Designing a minibinder against a Citrobacter tail fiber assembly protein

Target sequence, tail fiber assembly protein from Citrobacter (possibly one domain of it): MYKYSPSRDTFIRGDLLSAYVSADNLPDDLVEVTEDVFREFSRTPEPGKIRVYMDNCLNWTNAPPLSIEQLINIAEQQRLILRLHADSEIPLRQDAVTDSYANENETEELKVWKKYRVLLMRVNLSEAPDIEWPVAPSD
Starting binder sequence, a minibinder of 86 residues: SKKKKQGLKILKEMKKVFENALKNPQLHLYRKLLVEIMKFIKKKMKELGFSDIFTDEEFDELMDLIDNPENVEKIKKILEKVMKKI

In silico complex, binder last:
């Protein structure tokens, strides 16, 4: 026996309901679904399809295009990861420069990483998904 | 250790990105982003002194799982397993 929660878009096996109750995590909108429905709609969607529950049944429907807001959010996450990379490279090089152990190459590498970080923050994310990211310095 | 704390921070940020991506019905658009993030994390963990945090098998498994929203808990378990390596 399988149950489905429309609000959570989640299947739960009937024999696992007690575990959800014990964890205080049982949805309050569960409906029964057949094993055939579970098997069809728990599989990986075909590209461009989403699972939709409507009129007491599940369907595969075309996914709407990503909004500009969603595309900008993806770009924001990409910039965060690139920024974390730059932030990981700068302190070690800064320490070497500050303590007068840096050679000319290390000093130049610090400047390049700092410039890269500045360029990342100047990227216009409203151009998502067509963003030209600055090229990361060589490690 | 300081390196372990830094590595866990990076992995926690990656886990958040995966969870946010899994909220979107068109996960295939996130595939390229997630590949680049995983490559970055693998490289960075190696630099911090952690050997091969993502095995090729784990990398492939994650890439197979991100296409289906039902795999969220499996993805979380894999990331937690990776985090335990450090």

The site on the target is mostly a helical face. Ile74, Gln78, Ile81, Leu84, His85, Ser88 and Glu89 of the target line up along it, greasy residues interleaved with polar ones. Beside this face, the target offers Leu66 in a loop, and further off a more polar corner made of Ser42, Thr44, Pro45 and Arg51.

The starting binder covers the helical face with its first two helices. From helix 1, Glu13 lies against target Leu84 and Val17 against Ile81. From helix 2, Leu29 meets target Leu66, Tyr30 meets Ile74, Leu33 meets Gln78, Ile37 meets Ile81, and Phe40 covers Ile81 and His85. Lys44 hydrogen-bonds to target Ser88, while binder Glu47 sits uncomfortably near target Glu89, two like charges. A loop near the binder's end serves the polar corner: the Asn68 side chain hydrogen-bonds to the backbone of target Ser42 and touches Thr44 and Pro45, Pro69 rests on Pro45, and Glu70 forms a salt bridge with Arg51.

Nothing here is measured: the structures are computed, and each change in binding is a shift in how favorably a structure prediction model rates that variant's interface. Each trial starts from the current lead, which at first is the starting binder.

Trial 1. Problem: Gln26Val + Lys43Arg. Position 26 is in the loop between helices 1 and 2, and position 43 is on helix 2. One mutation swaps a polar amide for a greasy branched side chain; the other keeps a positive charge. What happens to the interface?
Solution: The modelled interface deteriorates, and the lead stays as it is. Gln26 only grazes target Pro64, and Lys43 has no lasting target contact, yet the model no longer places the variant with confidence. So little contact is at stake that the contacts do not explain the loss, and the two mutations cannot be separated.

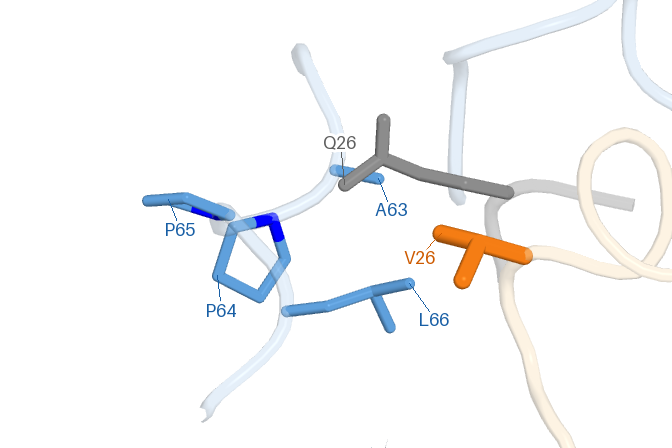
Close-up of Gln26Val near target Ala63, Pro64, Pro65 and Leu66, with the old side chain in gray, the new one in orange and the target in blue. Throughout, dashed lines are the polar contacts of just the one model drawn; some don't hold up in repeat predictions, and the text doesn't count them.

Trial 2. Problem: Asn24Trp, in the same loop. A small polar residue becomes the largest aromatic one. Can the extra surface find something to hold?
Solution: This mutation is predicted to be deleterious, so it is not kept. Asn24 makes no steady contact with the target, and the model finds no trustworthy placement with Trp24. Perhaps a bulky greasy side chain is simply a poor fit where no partner was already engaged.

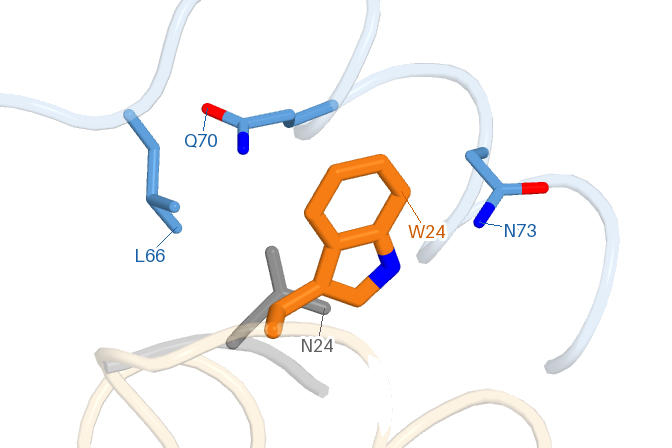
Close-up of Asn24Trp, laid onto the earlier pose, near target Leu66, Gln70 and Asn73.

Trial 3. Problem: Asp67Glu + Asn68Gln. These neighbors sit where helix 3 gives way to the loop facing the polar corner. Each side chain keeps its chemistry and grows by one carbon. Does the extra length matter?
Solution: The modelled interface gets worse, and the lead is unchanged. Before, Asp67 lightly brushes target Thr44 and Pro45, while Asn68 hydrogen-bonds to the backbone of Ser42 and rests on Thr44 and Pro45. Afterwards the prediction is too uncertain to read contacts from. With charge and polarity preserved, length is the likely culprit, though the pair does not say at which position.

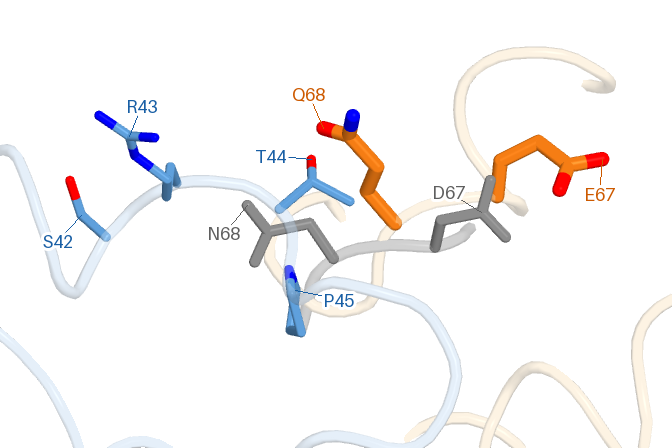
Close-up of Asn68Gln and Asp67Glu, laid onto the earlier pose, near target Ser42, Arg43, Thr44 and Pro45.

Trial 4. Problem: Gln26Ser. Position 26 returns, alone this time, with a short polar side chain. Is a smaller residue tolerated?
Solution: No; the mutation is predicted to be deleterious and is dropped. Gln26 has only its faint touch on target Pro64 to lose, and the variant has no reliable pose. The known contact is too slight to account for the result.

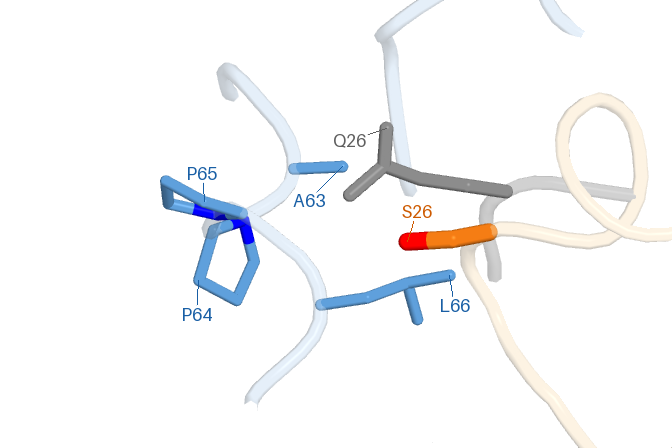
Close-up of Gln26Ser, laid onto the earlier pose, near target Ala63, Pro64, Pro65 and Leu66.

Trial 5. Problem: Lys43Asp + Asp67Asn. On helix 2 a positive charge becomes negative; at the end of helix 3 a negative charge becomes a neutral amide of similar size. How does the interface respond?
Solution: It deteriorates in the model, and neither mutation is carried forward. Lys43 has no steady target contact and Asp67 just reaches Thr44 and Pro45; the new pose is not dependable. Both mutations alter charge, which may be what hurts, but the trial cannot say which one matters.

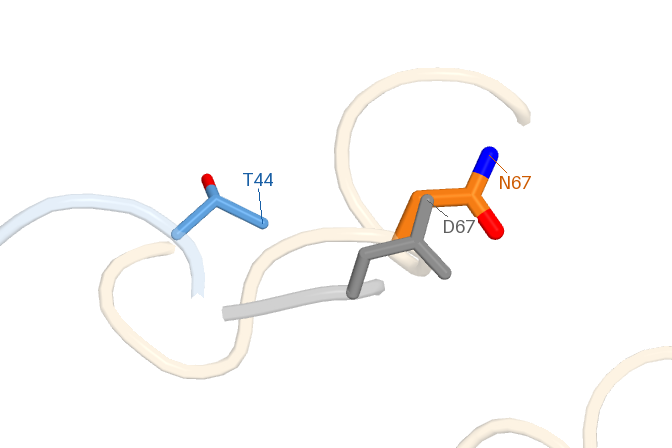
Close-up of Asp67Asn, laid onto the earlier pose, near target Thr44.

Trial 6. Problem: Leu33Ser, on helix 2 in the middle of the helical face. A greasy side chain becomes a small polar one. What is the effect?
Solution: The effect is predicted to be deleterious, and Leu33 stays. In the lead, Leu33 lies against target Gln78; with Ser33 the model has no confident arrangement to offer. The likely reason is that serine is too small and too polar to replace the greasy surface leucine supplies.

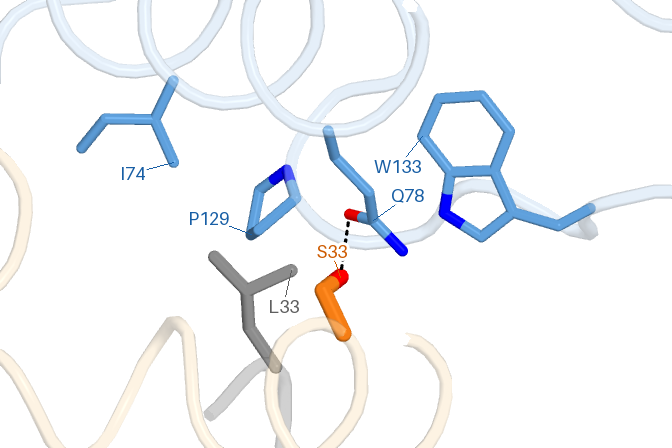
Close-up of Leu33Ser near target Ile74, Gln78, Pro129 and Trp133.

Trial 7. Problem: Gln26Tyr. The loop position now receives a large aromatic ring with a hydroxyl. Target prolines are nearby, so might a ring do well?
Solution: The modelled interface worsens, and the lead keeps Gln26. The original side chain only skims Pro64, and no firm contact can be claimed for Tyr26. Since serine fails here too, size alone is not an adequate explanation.

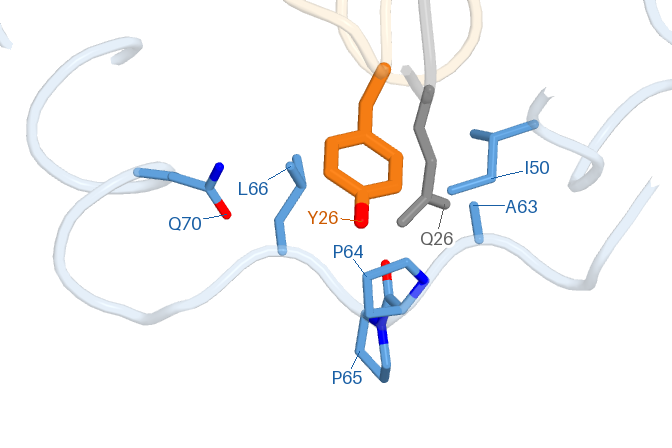
Close-up of Gln26Tyr, laid onto the earlier pose, near target Ile50, Ala63, Pro64, Pro65, Leu66 and Gln70.

Trial 8. Problem: Pro25Phe + Pro69Arg. Two loop prolines are replaced, one by an aromatic ring and the other by a long positive side chain facing the polar corner. Do they help?
Solution: Together they are predicted to be deleterious, and the lead stands. Pro25 has no steady target contact, whereas Pro69 rests on target Pro45; the variant's placement is unsure. Arg69 would bring positive charge close to target Arg51, a plausible source of repulsion, but Pro25Phe may be equally to blame.

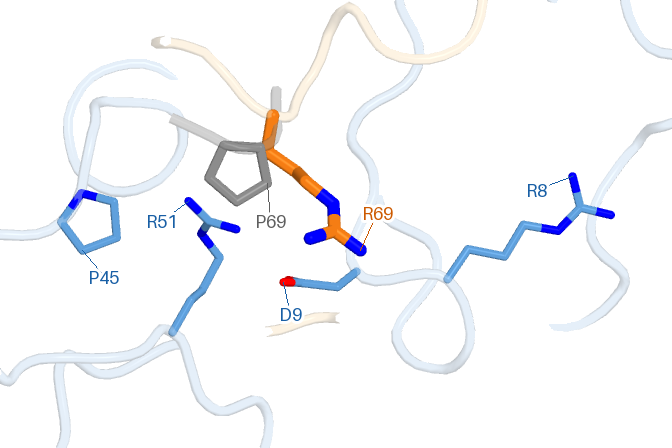
Close-up of Pro69Arg near target Arg8, Asp9, Pro45 and Arg51.

Trial 9. Problem: Asn68Phe. The loop residue that hydrogen-bonds to the target backbone becomes a greasy aromatic one. Is that bond indispensable?
Solution: The mutation is predicted to be neutral, so the lead keeps Asn68. The hydrogen bond to Ser42 disappears, but Phe68 spreads over target Ser42, Arg43, Pro45, Arg51 and Trp60, and binder Glu70 comes to touch Thr10. Broad aromatic contact probably makes up for the lost hydrogen bond.

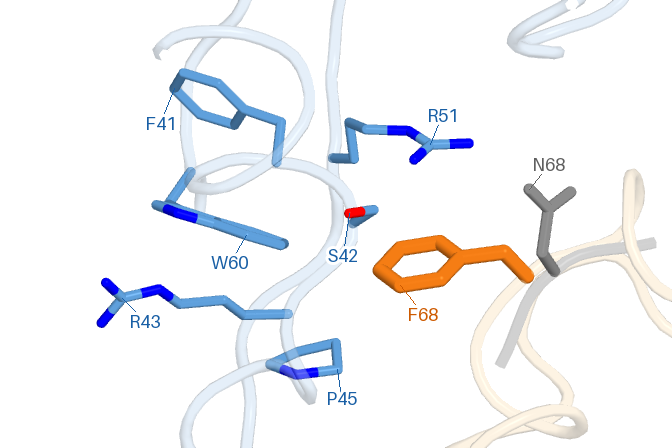
Close-up of Asn68Phe, with the old binder laid onto the new pose, near target Phe41, Ser42, Arg43, Pro45, Arg51 and Trp60.

Trial 10. Problem: Pro25Lys. Position 25 is tested alone, with a flexible, positively charged side chain in place of the rigid proline. Does the loop accept it?
Solution: It does not, according to the model: the interface deteriorates, and Pro25 remains. No steady target contact existed to be broken, and no confident pose replaces the old one. Proline restricts the backbone, so its value may lie in holding the loop's shape.

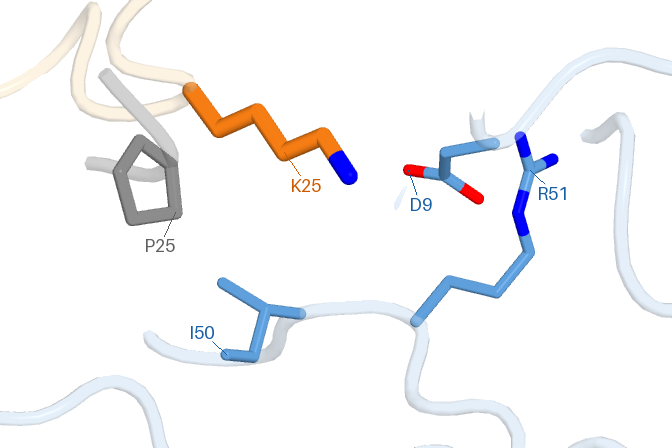
Close-up of Pro25Lys, laid onto the earlier pose, near target Asp9, Ile50 and Arg51.

Trial 11. Problem: Gln26Met + His28Ile. Position 26 gets a greasy side chain of similar length, and His28, at the start of helix 2, becomes a branched greasy residue. Does added greasiness pay?
Solution: The pair is predicted to be deleterious and is set aside. Gln26 has its marginal touch on target Pro64, His28 has no steady contact, and the model is not sure where the variant sits. Contacts offer no explanation, and the shares of the two mutations are unknown.

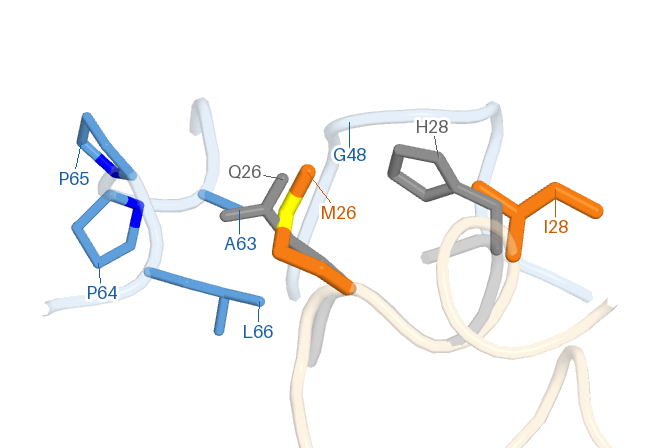
Close-up of Gln26Met and His28Ile, laid onto the earlier pose, near target Gly48, Ala63, Pro64, Pro65 and Leu66.

Trial 12. Problem: Gln26Glu. The shape is almost unchanged, but a neutral amide becomes a negative charge. Is shape enough?
Solution: Apparently not: the modelled interface is worse, and glutamine stays. Once more only a slight touch on target Pro64 is at stake, and the new pose is unreliable. Every replacement tried at position 26 removes the amide, so the amide itself may matter, though the contacts do not show how.

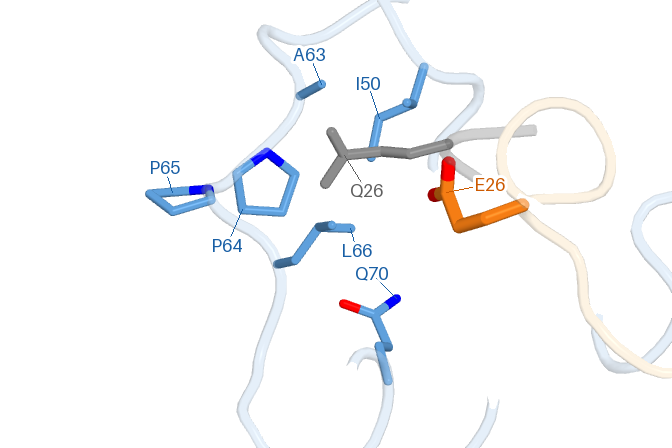
Close-up of Gln26Glu near target Ile50, Ala63, Pro64, Pro65, Leu66 and Gln70.

Trial 13. Problem: Lys23Gln, near the end of helix 1. A positive charge gives way to a neutral amide. Can a residue away from the target matter?
Solution: The mutation is predicted to be beneficial, and Gln23 enters the current lead. Neither Lys23 nor Gln23 has a steady target contact, so the contacts leave this improvement unexplained.

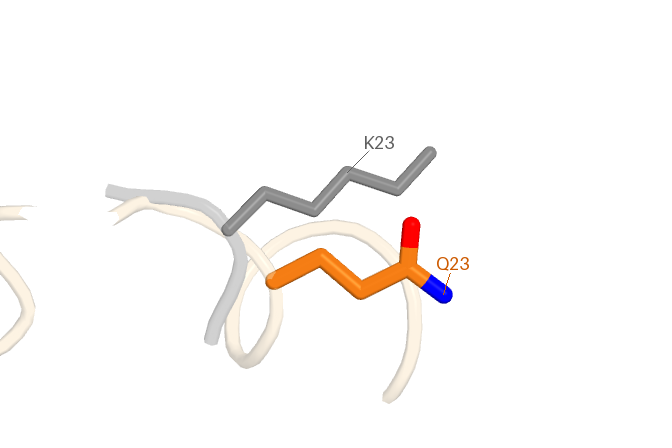
Close-up of Lys23Gln, with the old binder laid onto the new pose and no target residue close enough to be drawn.

Trial 14. Problem: Asp67Glu, now alone and in the lead carrying Gln23. The charge is kept and the side chain is one carbon longer. How much can one carbon cost?
Solution: A great deal, in the model: the interface deteriorates sharply, and Asp67 is retained. Asp67 only lightly meets target Thr44 and Pro45, yet Glu67 leaves the variant without a dependable pose. As charge is unchanged, the added length is the likely problem.

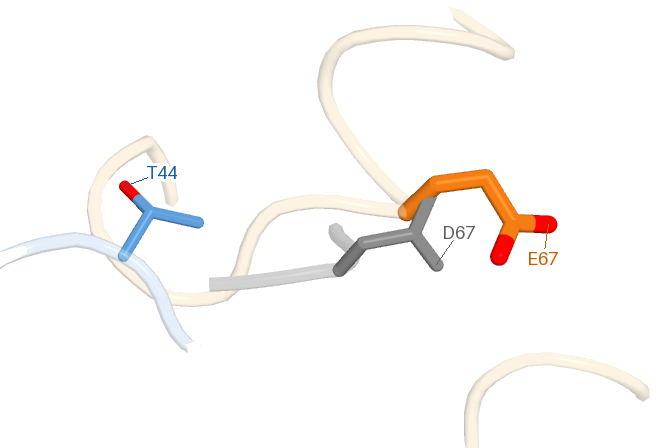
Close-up of Asp67Glu near target Thr44.

Trial 15. Problem: Leu27Asn + Glu70Asp. In the first loop, a greasy residue becomes a polar one; in the last loop, an acid becomes one carbon shorter. What does the pair do?
Solution: The modelled interface improves by a large margin, and both mutations join the lead. Leu27 had no steady contact, whereas Asn27 lies against target Leu66. Asp70 keeps the salt bridge with target Arg51 but gives up Glu70's contact with Ser42. Elsewhere, Ile10 reaches Asp87, Asn20 hydrogen-bonds to Gln77, and Leu29 meets Ile74. Gains so widespread suggest that the whole binder settles slightly differently, but the credit cannot be divided.

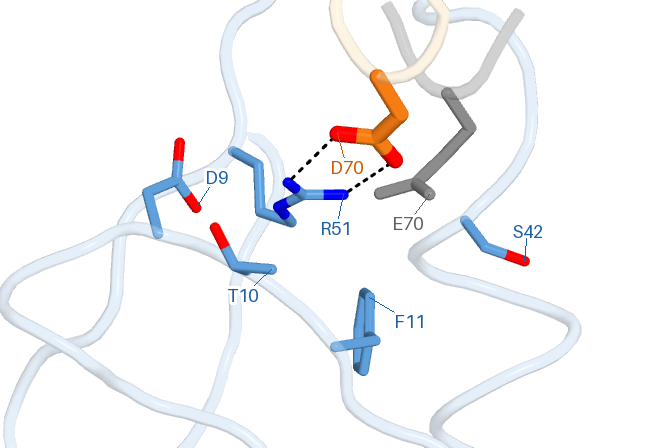
Close-up of Glu70Asp near target Asp9, Thr10, Phe11, Ser42 and Arg51.

Trial 16. Problem: Lys3Ile + Leu29Glu. Helix 1 trades a charge for a greasy side chain, and helix 2 does the reverse. Do the two balance?
Solution: Their combined effect is predicted to be neutral, so the lead does not change. Lys3 touches target Leu92; Ile3 touches Leu92 and Pro91. Leu29 touches Ile74; Glu29 touches both Ile74 and Leu66. Gln26 also gains a hydrogen bond to Asp9, and Phe40 and Lys44 each contact Ser88. Glutamate's carbon chain can still lie against greasy residues, which may be why the swap costs little, unless Lys3Ile is hiding a loss.

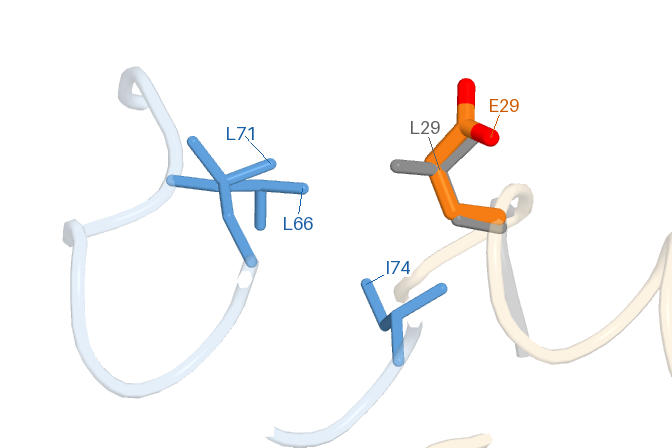
Close-up of Leu29Glu near target Leu66, Leu71 and Ile74.

Trial 17. Problem: Ile10Val + Leu33Glu. On helix 1 a greasy side chain loses one carbon; on helix 2 a greasy side chain becomes a charged one. Does the helical face put up with this?
Solution: The pair is predicted to be strongly deleterious, and the lead is untouched. Ile10 had covered target Leu84, Asp87 and Ser88, and Leu33 had covered Gln77, Gln78 and Ile81; the variant has no pose worth trusting. A charge set against Ile81 is a likely cause, in keeping with the earlier failure of Ser33, but Ile10Val could contribute.

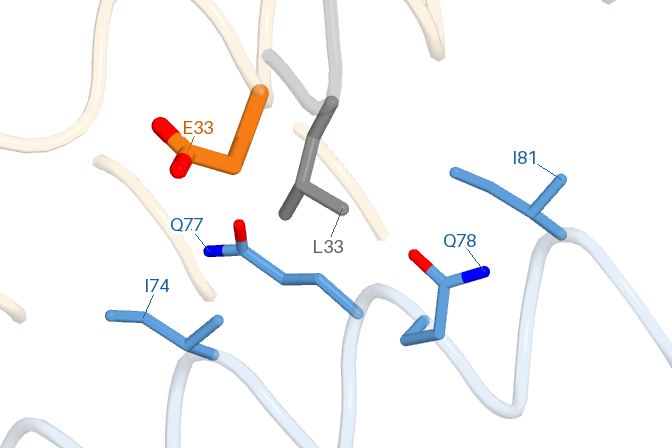
Close-up of Leu33Glu near target Ile74, Gln77, Gln78 and Ile81.

Trial 18. Problem: Ile10Ala + Leu29Asn. Both helices lose greasy bulk, one to a very small side chain and the other to a polar one. What follows?
Solution: The modelled interface deteriorates, and neither mutation is kept. Ala10 retains only a trace of contact with target Leu84, having lost Asp87 and Ser88, while Asn29 moves from Ile74 to Leu66. Asn20 loses its hydrogen bond to Gln77, and Leu33 loses Ile81. New contacts from Lys2 to Asp95, Val17 to Gln77 and Phe40 to Leu84 do not compensate. Alanine is probably too small to fill isoleucine's place, though Leu29Asn may share the blame.

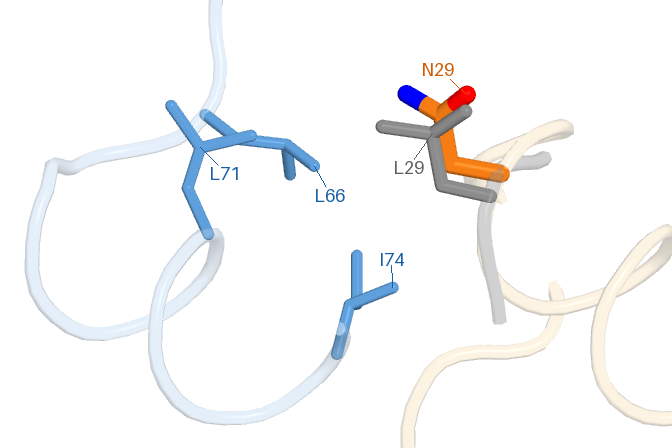
Close-up of Leu29Asn near target Leu66, Leu71 and Ile74.

The best design is therefore the starting binder with Lys23Gln + Leu27Asn + Glu70Asp, and its interface is predicted to be far better than the one at the start.

Final binder sequence: SKKKKQGLKILKEMKKVFENALQNPQNHLYRKLLVEIMKFIKKKMKELGFSDIFTDEEFDELMDLIDNPDNVEKIKKILEKVMKKI

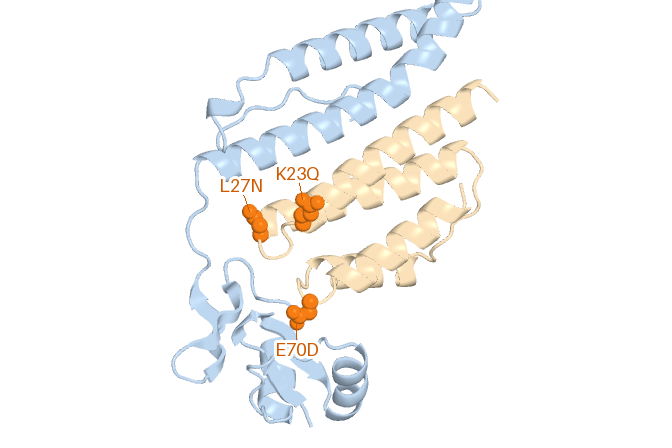
The whole final complex, with the target in pale blue, the binder in pale orange and the side chains that differ from the start as orange spheres.

What does this target want from a binder? Along its helical face, the predictions favor greasy side chains. In the final model Ile10, Met14 and Val17 of binder helix 1 cover target Leu84, Ile81 and their neighbors, while Leu29, Tyr30, Leu33, Ile37 and Phe40 of helix 2 run from Ile74 to His85. Position 33 has the clearest support: serine alone is predicted to hurt, and glutamate does badly in company. Position 10 seems to want isoleucine's bulk, though both of its replacements were tested in pairs. Position 29 looks more flexible, since glutamate came through in a neutral pair.

Polar side chains do best at the edges, where they have partners: Asn20 with target Gln77, Lys44 with Ser88, Lys2 with Asp95. At the polar corner, the predictions favor a short acid at position 67, and an acid at position 70 to pair with Arg51. Position 68 can be asparagine, which hydrogen-bonds to the target, or phenylalanine, which covers a wider area.

The loop between helices 1 and 2 calls for caution. Pro25 and Gln26 touch the target little or not at all in the final model, yet every replacement tried there is predicted to be harmful, alone or in a pair. The predictions also advise against a bulky aromatic residue at position 24, extra length at position 67, and polar or charged groups in the middle of the greasy face. One weakness remains untested: binder Glu47 still sits near target Glu89, and a neutral or positive residue there would be a reasonable next question.